# Designing a minibinder for a BcpO-related WXXGXW repeat protein

The target is a BcpO-related WXXGXW repeat protein from unclassified Flavobacteriales, possibly a single domain of it.

Target sequence: MFNLLLVSTFFCFGQKEGPIVLNKLDNPEPIKKITIQKRSQTWIEGQWNVDNNNYKWVTGHWVPKRVGYHFINGLWIEKGNGWVWRDGYWETVPIKKWKLMYS

Starting binder: MNDDEDEEFEFMFGVYEEMVDDLVEMEDPDEAIALGEAIFQNMLERLEELAGNSPKGKRRRRKVRRAYRRFKRRVRRRHAARLERRGRRLQ

This is the structural model for those sequences.
Amino acid sequence: MFNLLLVSTFFCFGQKEGPIVLNKLDNPEPIKKITIQKRSQTWIEGQWNVDNNNYKWVTGHWVPKRVGYHFINGLWIEKGNGWVWRDGYWETVPIKKWKLMYS
Amino acid sequence: MNDDEDEEFEFMFGVYEEMVDDLVEMEDPDEAIALGEAIFQNMLERLEELAGNSPKGKRRRRKVRRAYRRFKRRVRRRHAARLERRGRRLQ
Repeated sequence: MFNLLLVSTFFCFGQKEGPIVLNKLDNPEPIKKITIQKRSQTWIEGQWNVDNNNYKWVTGHWVPKRVGYHFINGLWIEKGNGWVWRDGYWETVPIKKWKLMYS
Repeated sequence: MNDDEDEEFEFMFGVYEEMVDDLVEMEDPDEAIALGEAIFQNMLERLEELAGNSPKGKRRRRKVRRAYRRFKRRVRRRHAARLERRGRRLQ
């Protein structure tokens, strides 16, 4: 008798929100724009990331492309008397649209 | 018989092959393989999402696995050839 526990412990909601702040946090560096295209990688610009109900700055970096996905940058959203950061996420797109965007 | 699904897979597979071909040219073979593995796993995830564990889905994932193994051999072979050329120059 074998007992195999396949635990799918990771469920990724693409949209996490951080704690409310009274003012948008200042970016520790300017947003770097990239005009260079790579075939196998995509540029994710510098942005905040929600980590354990705190904000962490993640500098711009290259990541592998995901066929059929498009990265949506995070943004500040008004909430109550302040702001929350909504994390960037990967959004699925139809393959025909993806082809037009990344071919 | 689902011609749209077959066409979609062939496009995805072609794009996969183009992306990993670019990685073969990288100077660092370990980095090339790490990036190629990430692309490969993302591709398997997408194919599972689209076709699940159907016989066609399993066959498609096997095709991508074969291509991934071929890619790793190419990276290693190119790295070995590069080391051989450096050895000859240093003699």

All structures and binding outcomes here come from computed predictions, not measurements.

## Helix 2 and the target's strands

Problem: How does R46F, in the binder's second helix, compare with the starting design?

Solution: The prediction is about level, so the start remains the incumbent. R46 rests against target Y69, whereas the phenylalanine meets target V67 and I95. Binder M12 and E18 gain contacts, but the salt bridge from binder E45 to target R66 and the hydrogen bond from binder E49 to target Y69 disappear, as does binder F11's contact with target I95. Gains and losses may cancel.

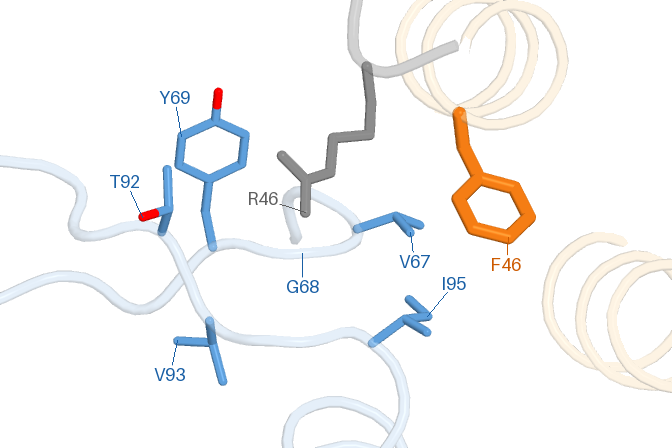
R46F near target V67, Y69 and I95, with the old side chain gray, the new one orange and target residues blue. The close-ups each come from a single predicted structure, whose polar contacts are dashed; the text goes by what most predictions agree on, which may be fewer bonds.

Problem: What does E49S do, one turn further along?

Solution: The modelled interaction is essentially unchanged, and the incumbent stays. E49 hydrogen-bonds to target Y69, while the shorter serine makes no consistent contact. That bond apparently contributes little.

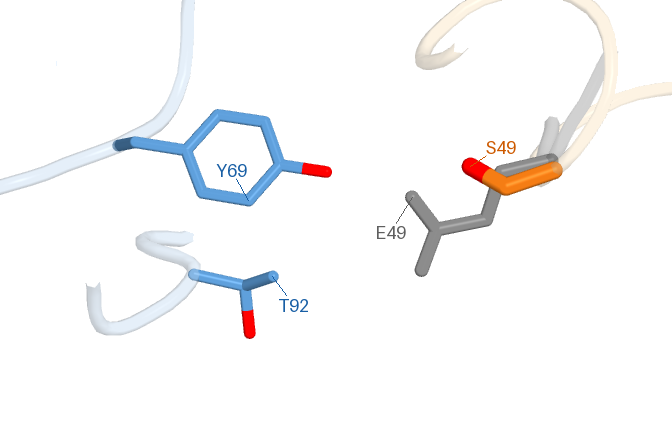
E49S with target Y69 and T92.

Problem: How does L35A, earlier in helix 2, fare?

Solution: The mutant is expected to be a weaker binder and is dropped. L35 lies against target P64, and with alanine the binder cannot be placed reliably. A methyl group is probably too small to cover the proline's nonpolar ring.

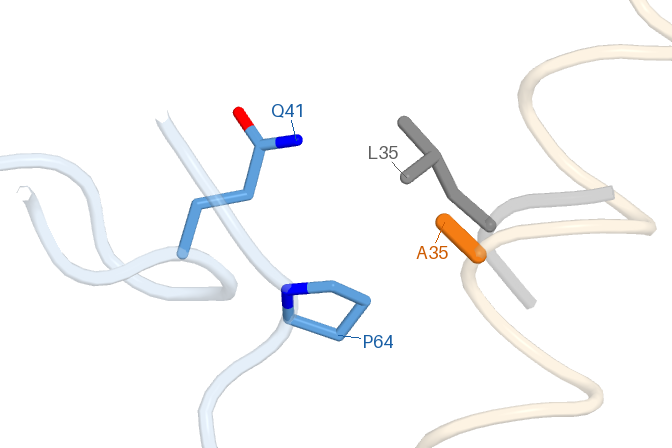
L35A with target Q41 and P64.

## Both helices and the target's loops

Problem: What happens when E18K in helix 1 accompanies R46I?

Solution: The pair comes out behind in the prediction, with an uncertain binding arrangement. In the incumbent, E18 grazes target R39 and R46 meets target Y69. Lysine could be repelled by R39, and the branched isoleucine may fit poorly, but their effects cannot be separated.

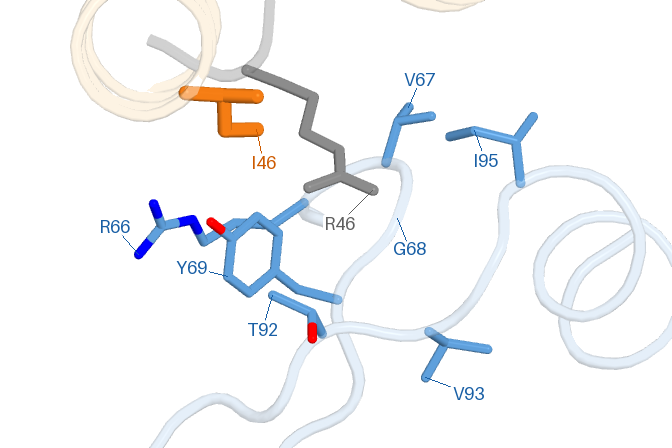
R46I with target V67, Y69 and I95.

Problem: What follows from M19D in helix 1 together with I39L in helix 2?

Solution: The modelled interface deteriorates sharply, leaving no dependable placement. M19 sits against target S40 and K65, while I39 only brushes target S40, P64 and K65. Replacing a long nonpolar chain with a short charged one could spoil the packing, though I39L may share the blame.

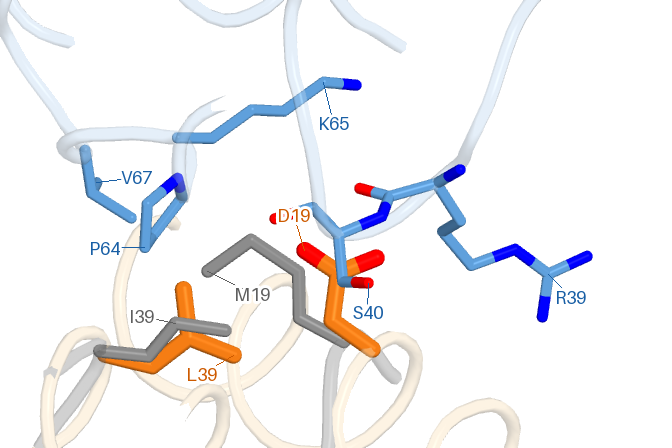
M19D and I39L laid onto the earlier design's pose, near target S40, P64 and K65.

Problem: How do two serines, E18S and A38S, perform?

Solution: The modelled interaction gets weaker, and the binder's position becomes unclear. E18S removes a negative charge near target R39, and A38S puts a hydroxyl where alanine touches target P64. Either could be costly, and serine also favors helices less than both original residues.

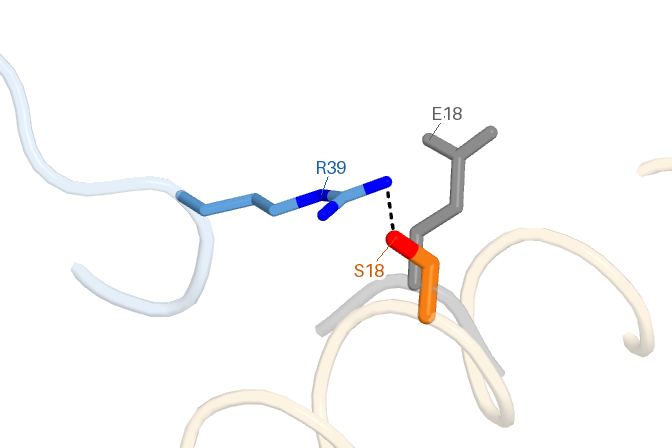
E18S with target R39.

Problem: What if A38S is paired with F11N in helix 1?

Solution: This mutant falls behind in the prediction, without a trustworthy model of the complex. F11 nestles against target I95, W98 and K99, a largely nonpolar surface that likely suits asparagine poorly. With A38S also altering the contact to target P64, the loss cannot be assigned to either change.

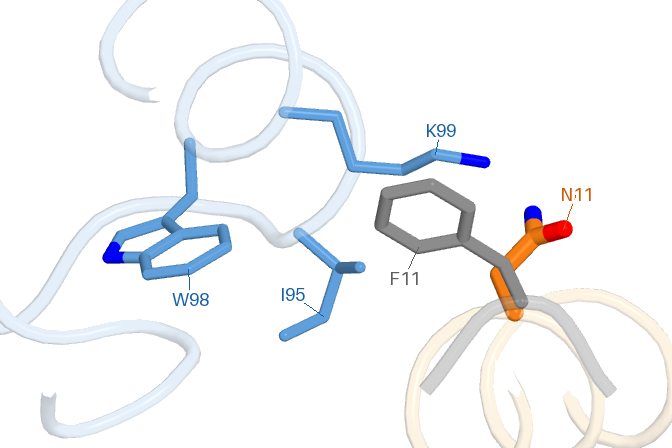
F11N with target I95, W98 and K99.

## Helix 1 and its surroundings

Problem: What is the effect of reversing a charge with E8R?

Solution: A weaker binder is expected, and no clear binding position emerges. E8 leans on target I95, a contact that does not itself explain a charge preference. The nearby target K96 and K99 may make a positive side chain unwelcome.

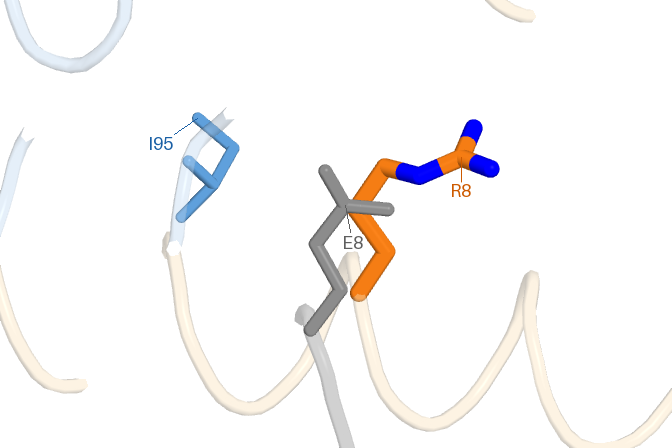
E8R with target I95.

Problem: How does the combination of M19E and I39V compare with the incumbent?

Solution: The modelled interface deteriorates, and the docking is uncertain. Glutamate puts a charge where M19 meets target S40 and K65, while valine trims a side chain that hardly reaches the target. Both acids at position 19 accompany losses, suggesting that methionine's nonpolar bulk matters, although neither is tested alone.

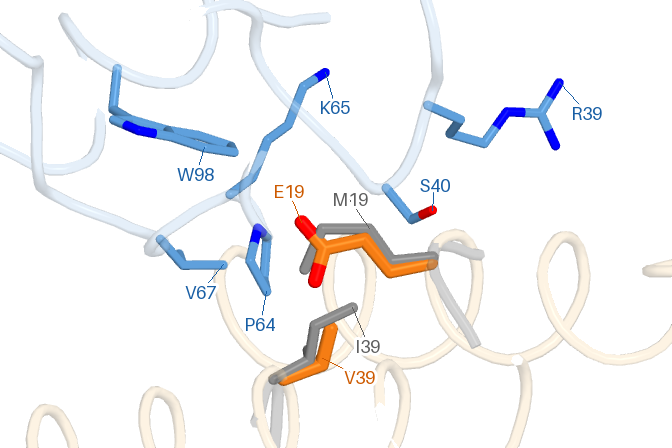
M19E and I39V laid onto the earlier design's pose, near target S40, P64 and K65.

Problem: What does the longer side chain of V15M bring?

Solution: The mutant and the incumbent are about even in the prediction, so the change is not kept. Valine and methionine both contact target W98. Binder Y16 newly touches target V67 and hydrogen-bonds to its backbone, with no evident net benefit.

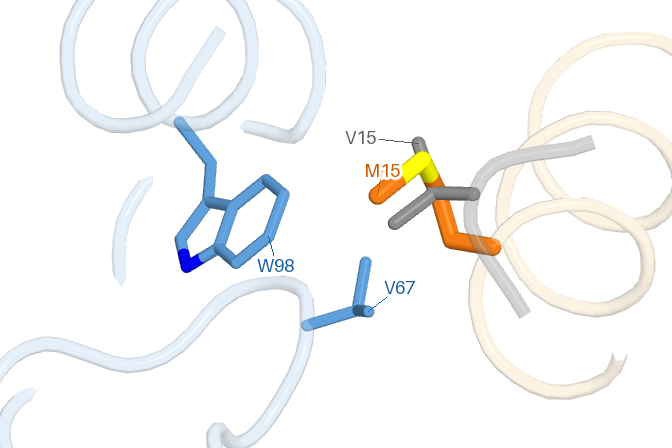
V15M with target V67 and W98.

Problem: What happens with E18G alone?

Solution: The modelled interaction weakens, and the complex is poorly defined. E18 has only a glancing contact with target R39, so direct packing explains little. Glycine may cost both electrostatic attraction and helix stability.

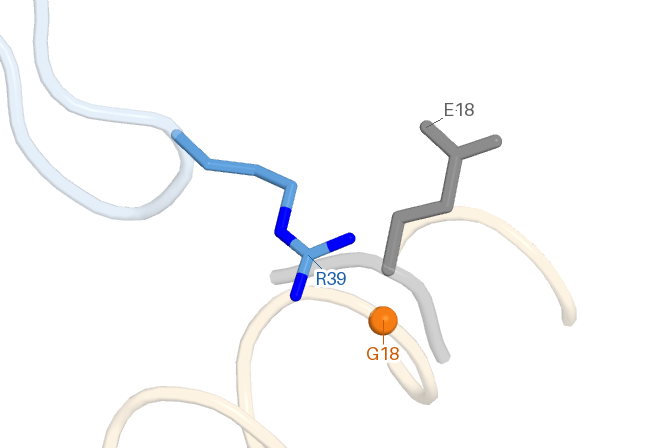
E18G with target R39.

Problem: How do E8L and R46Y fare together?

Solution: They come out behind in the prediction, with no reliable placement. Leucine might seem suited to E8's neighbor, target I95, but it removes a negative charge. Tyrosine replaces the arginine that meets target Y69. Since the similar phenylalanine is tolerated there, suspicion falls on E8L or the added hydroxyl, without settling which.

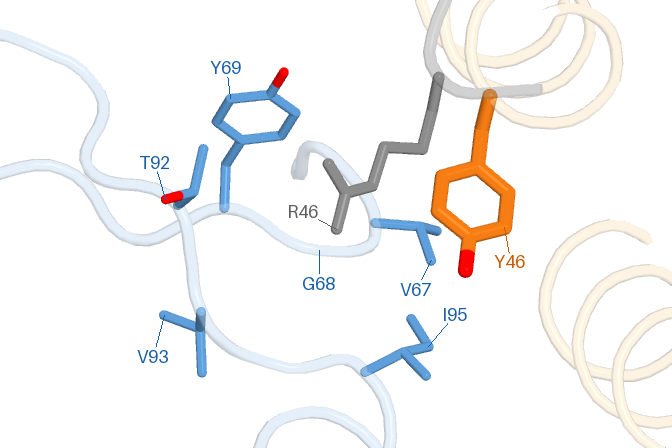
R46Y with target V67, Y69 and I95.

Problem: What results from combining E8R with N42T in helix 2?

Solution: This mutant is expected to be a much weaker binder, and its position is unresolved. The incumbent's E8 touches target I95, and its N42 lies against target R66. The drop exceeds that of E8R alone, suggesting that threonine, which branches close to the backbone, adds a penalty.

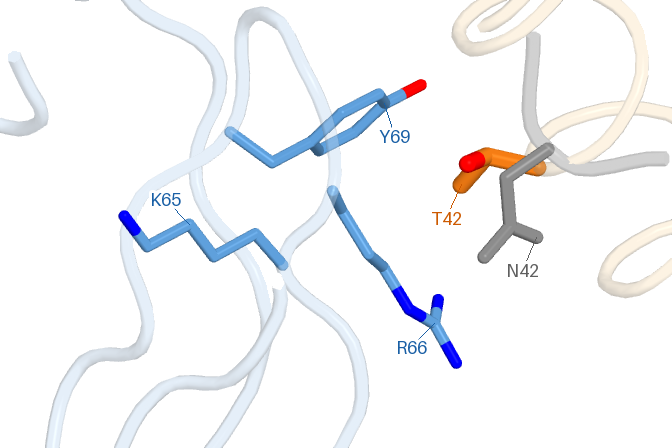
N42T with target K65, R66 and Y69.

Problem: How does E8K with E18N affect the interface?

Solution: The modelled interface gets worse, and the binder has no settled position. The changes remove acids beside target I95 and R39, respectively. Their shares are unknown, but the result fits a preference for negative charge facing this lysine- and arginine-rich surface.

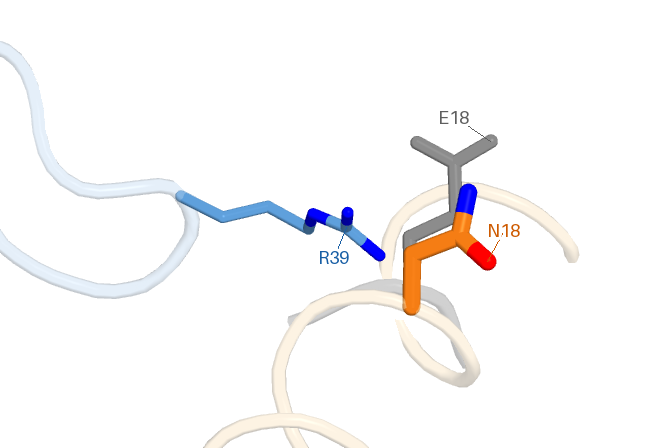
E18N with target R39.

Problem: What does lengthening an acid through D22E do?

Solution: The mutant comes out ahead in the prediction and becomes the incumbent. D22 touches target R39 and forms a salt bridge with it. Glutamate gives up that bridge but lies along target K38 and R39, hydrogen-bonding to the backbone of R39 and S40 and to the S40 side chain. Its extra methylene probably lets it reach these partners. Binder V15 also gains contact with target Y102, and binder E18 settles against target R39.

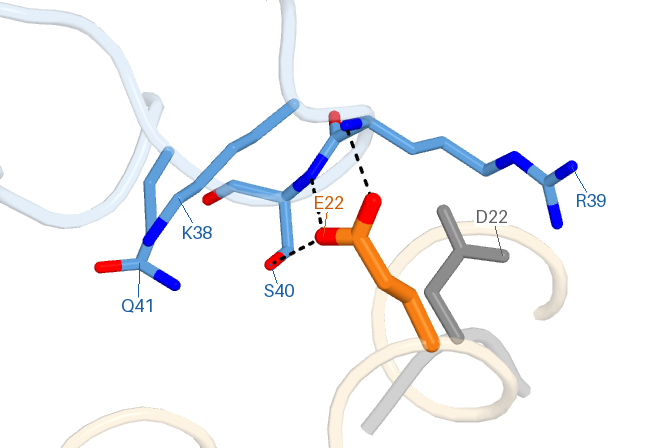
D22E with target K38, R39 and S40.

Problem: With D22E in place, how do F11I and E18D fare?

Solution: The modelled interaction gets stronger, and both changes are carried forward. Isoleucine keeps phenylalanine's contacts with target I95 and K99 but loses W98. Where E18 simply rests on target R39, aspartate adds a salt bridge to it, and also touches and hydrogen-bonds to target Y102. Binder D4 and E7 form new salt bridges with target K96. The smaller side chains may let helix 1 sit more favorably, though neither can be credited alone.

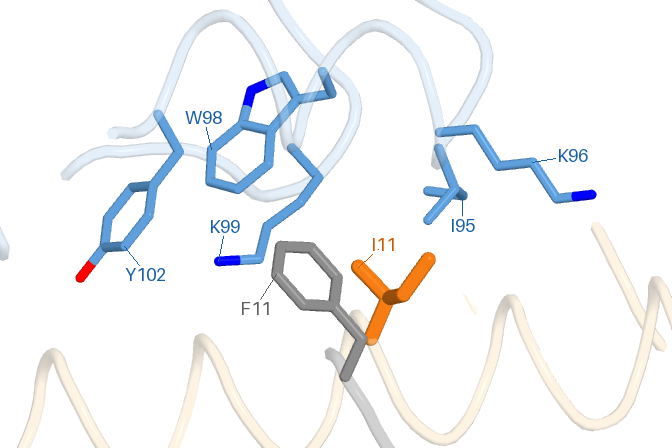
F11I with target I95, K96, W98 and K99.

## Helix 2 near target P64 and I95

Problem: What do L35I and R46K do to this incumbent?

Solution: The modelled interface improves, and the mutant takes over. Isoleucine preserves the contacts that L35 makes in the incumbent with target Q41 and P64. R46, which by now touches target Y69 and T92 and hydrogen-bonds to the backbone of V93, gives way to a lysine resting on target I95. Binder I11 gains contact with target K96, while binder I39, E49 and L50 lose their links to target P64, Y69 and I95, respectively. These contacts neither explain the gain clearly nor show which change produces it.

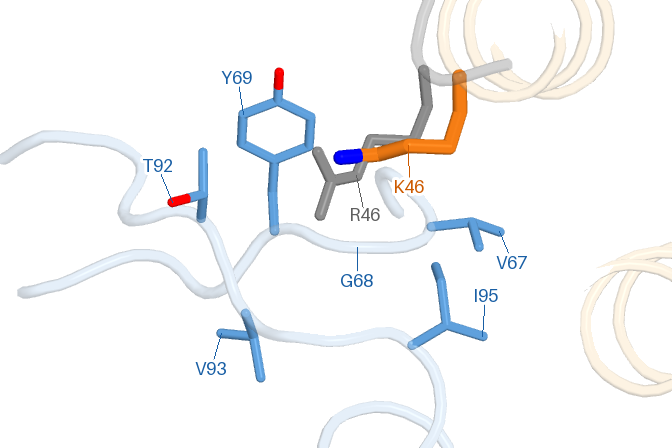
R46K with target Y69, T92, V93 and I95.

## What the target asks of a binder

The best design carries F11I, E18D, D22E, L35I and R46K. It has a confidently modelled interface and is expected to be a much stronger binder than the start.

Final sequence: MNDDEDEEFEIMFGVYEDMVDELVEMEDPDEAIAIGEAIFQNMLEKLEELAGNSPKGKRRRRKVRRAYRRFKRRVRRRHAARLERRGRRLQ

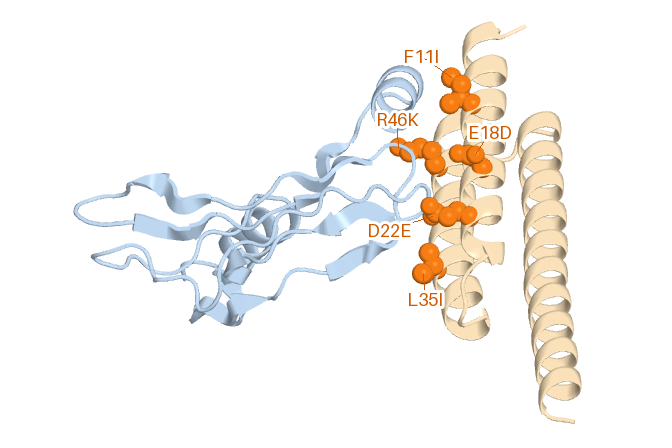
The final complex, with the target pale blue, the binder pale orange and side chains that differ from the start as orange spheres.

The predictions favor a first helix that combines acids with nonpolar packing. Binder D4 and E7 pair with target K96, D18 engages target R39 and Y102, and E22 reaches the target's K38–S40 loop. Glutamate at 22 is the only improvement isolated to a single change. Between these acids, binder I11, M12, V15 and M19 supply nonpolar chains against target V67, I95, W98 and Y102.

On helix 2, the predictions favor a substantial aliphatic residue at 35 and the original alanine at 38, both against target P64, along with N42 beside target R66 and V67. Position 46 accepts phenylalanine and holds lysine in the best design, while the hydrogen bond from position 49 appears dispensable.

The clearest choices to avoid, each unfavorable alone in the predictions, are arginine at 8, glycine at 18 and alanine at 35. Evidence from paired changes also argues, less firmly, against other losses of the acids at 8 and 18, asparagine at 11, an acid at 19, serine at 38 and threonine at 42.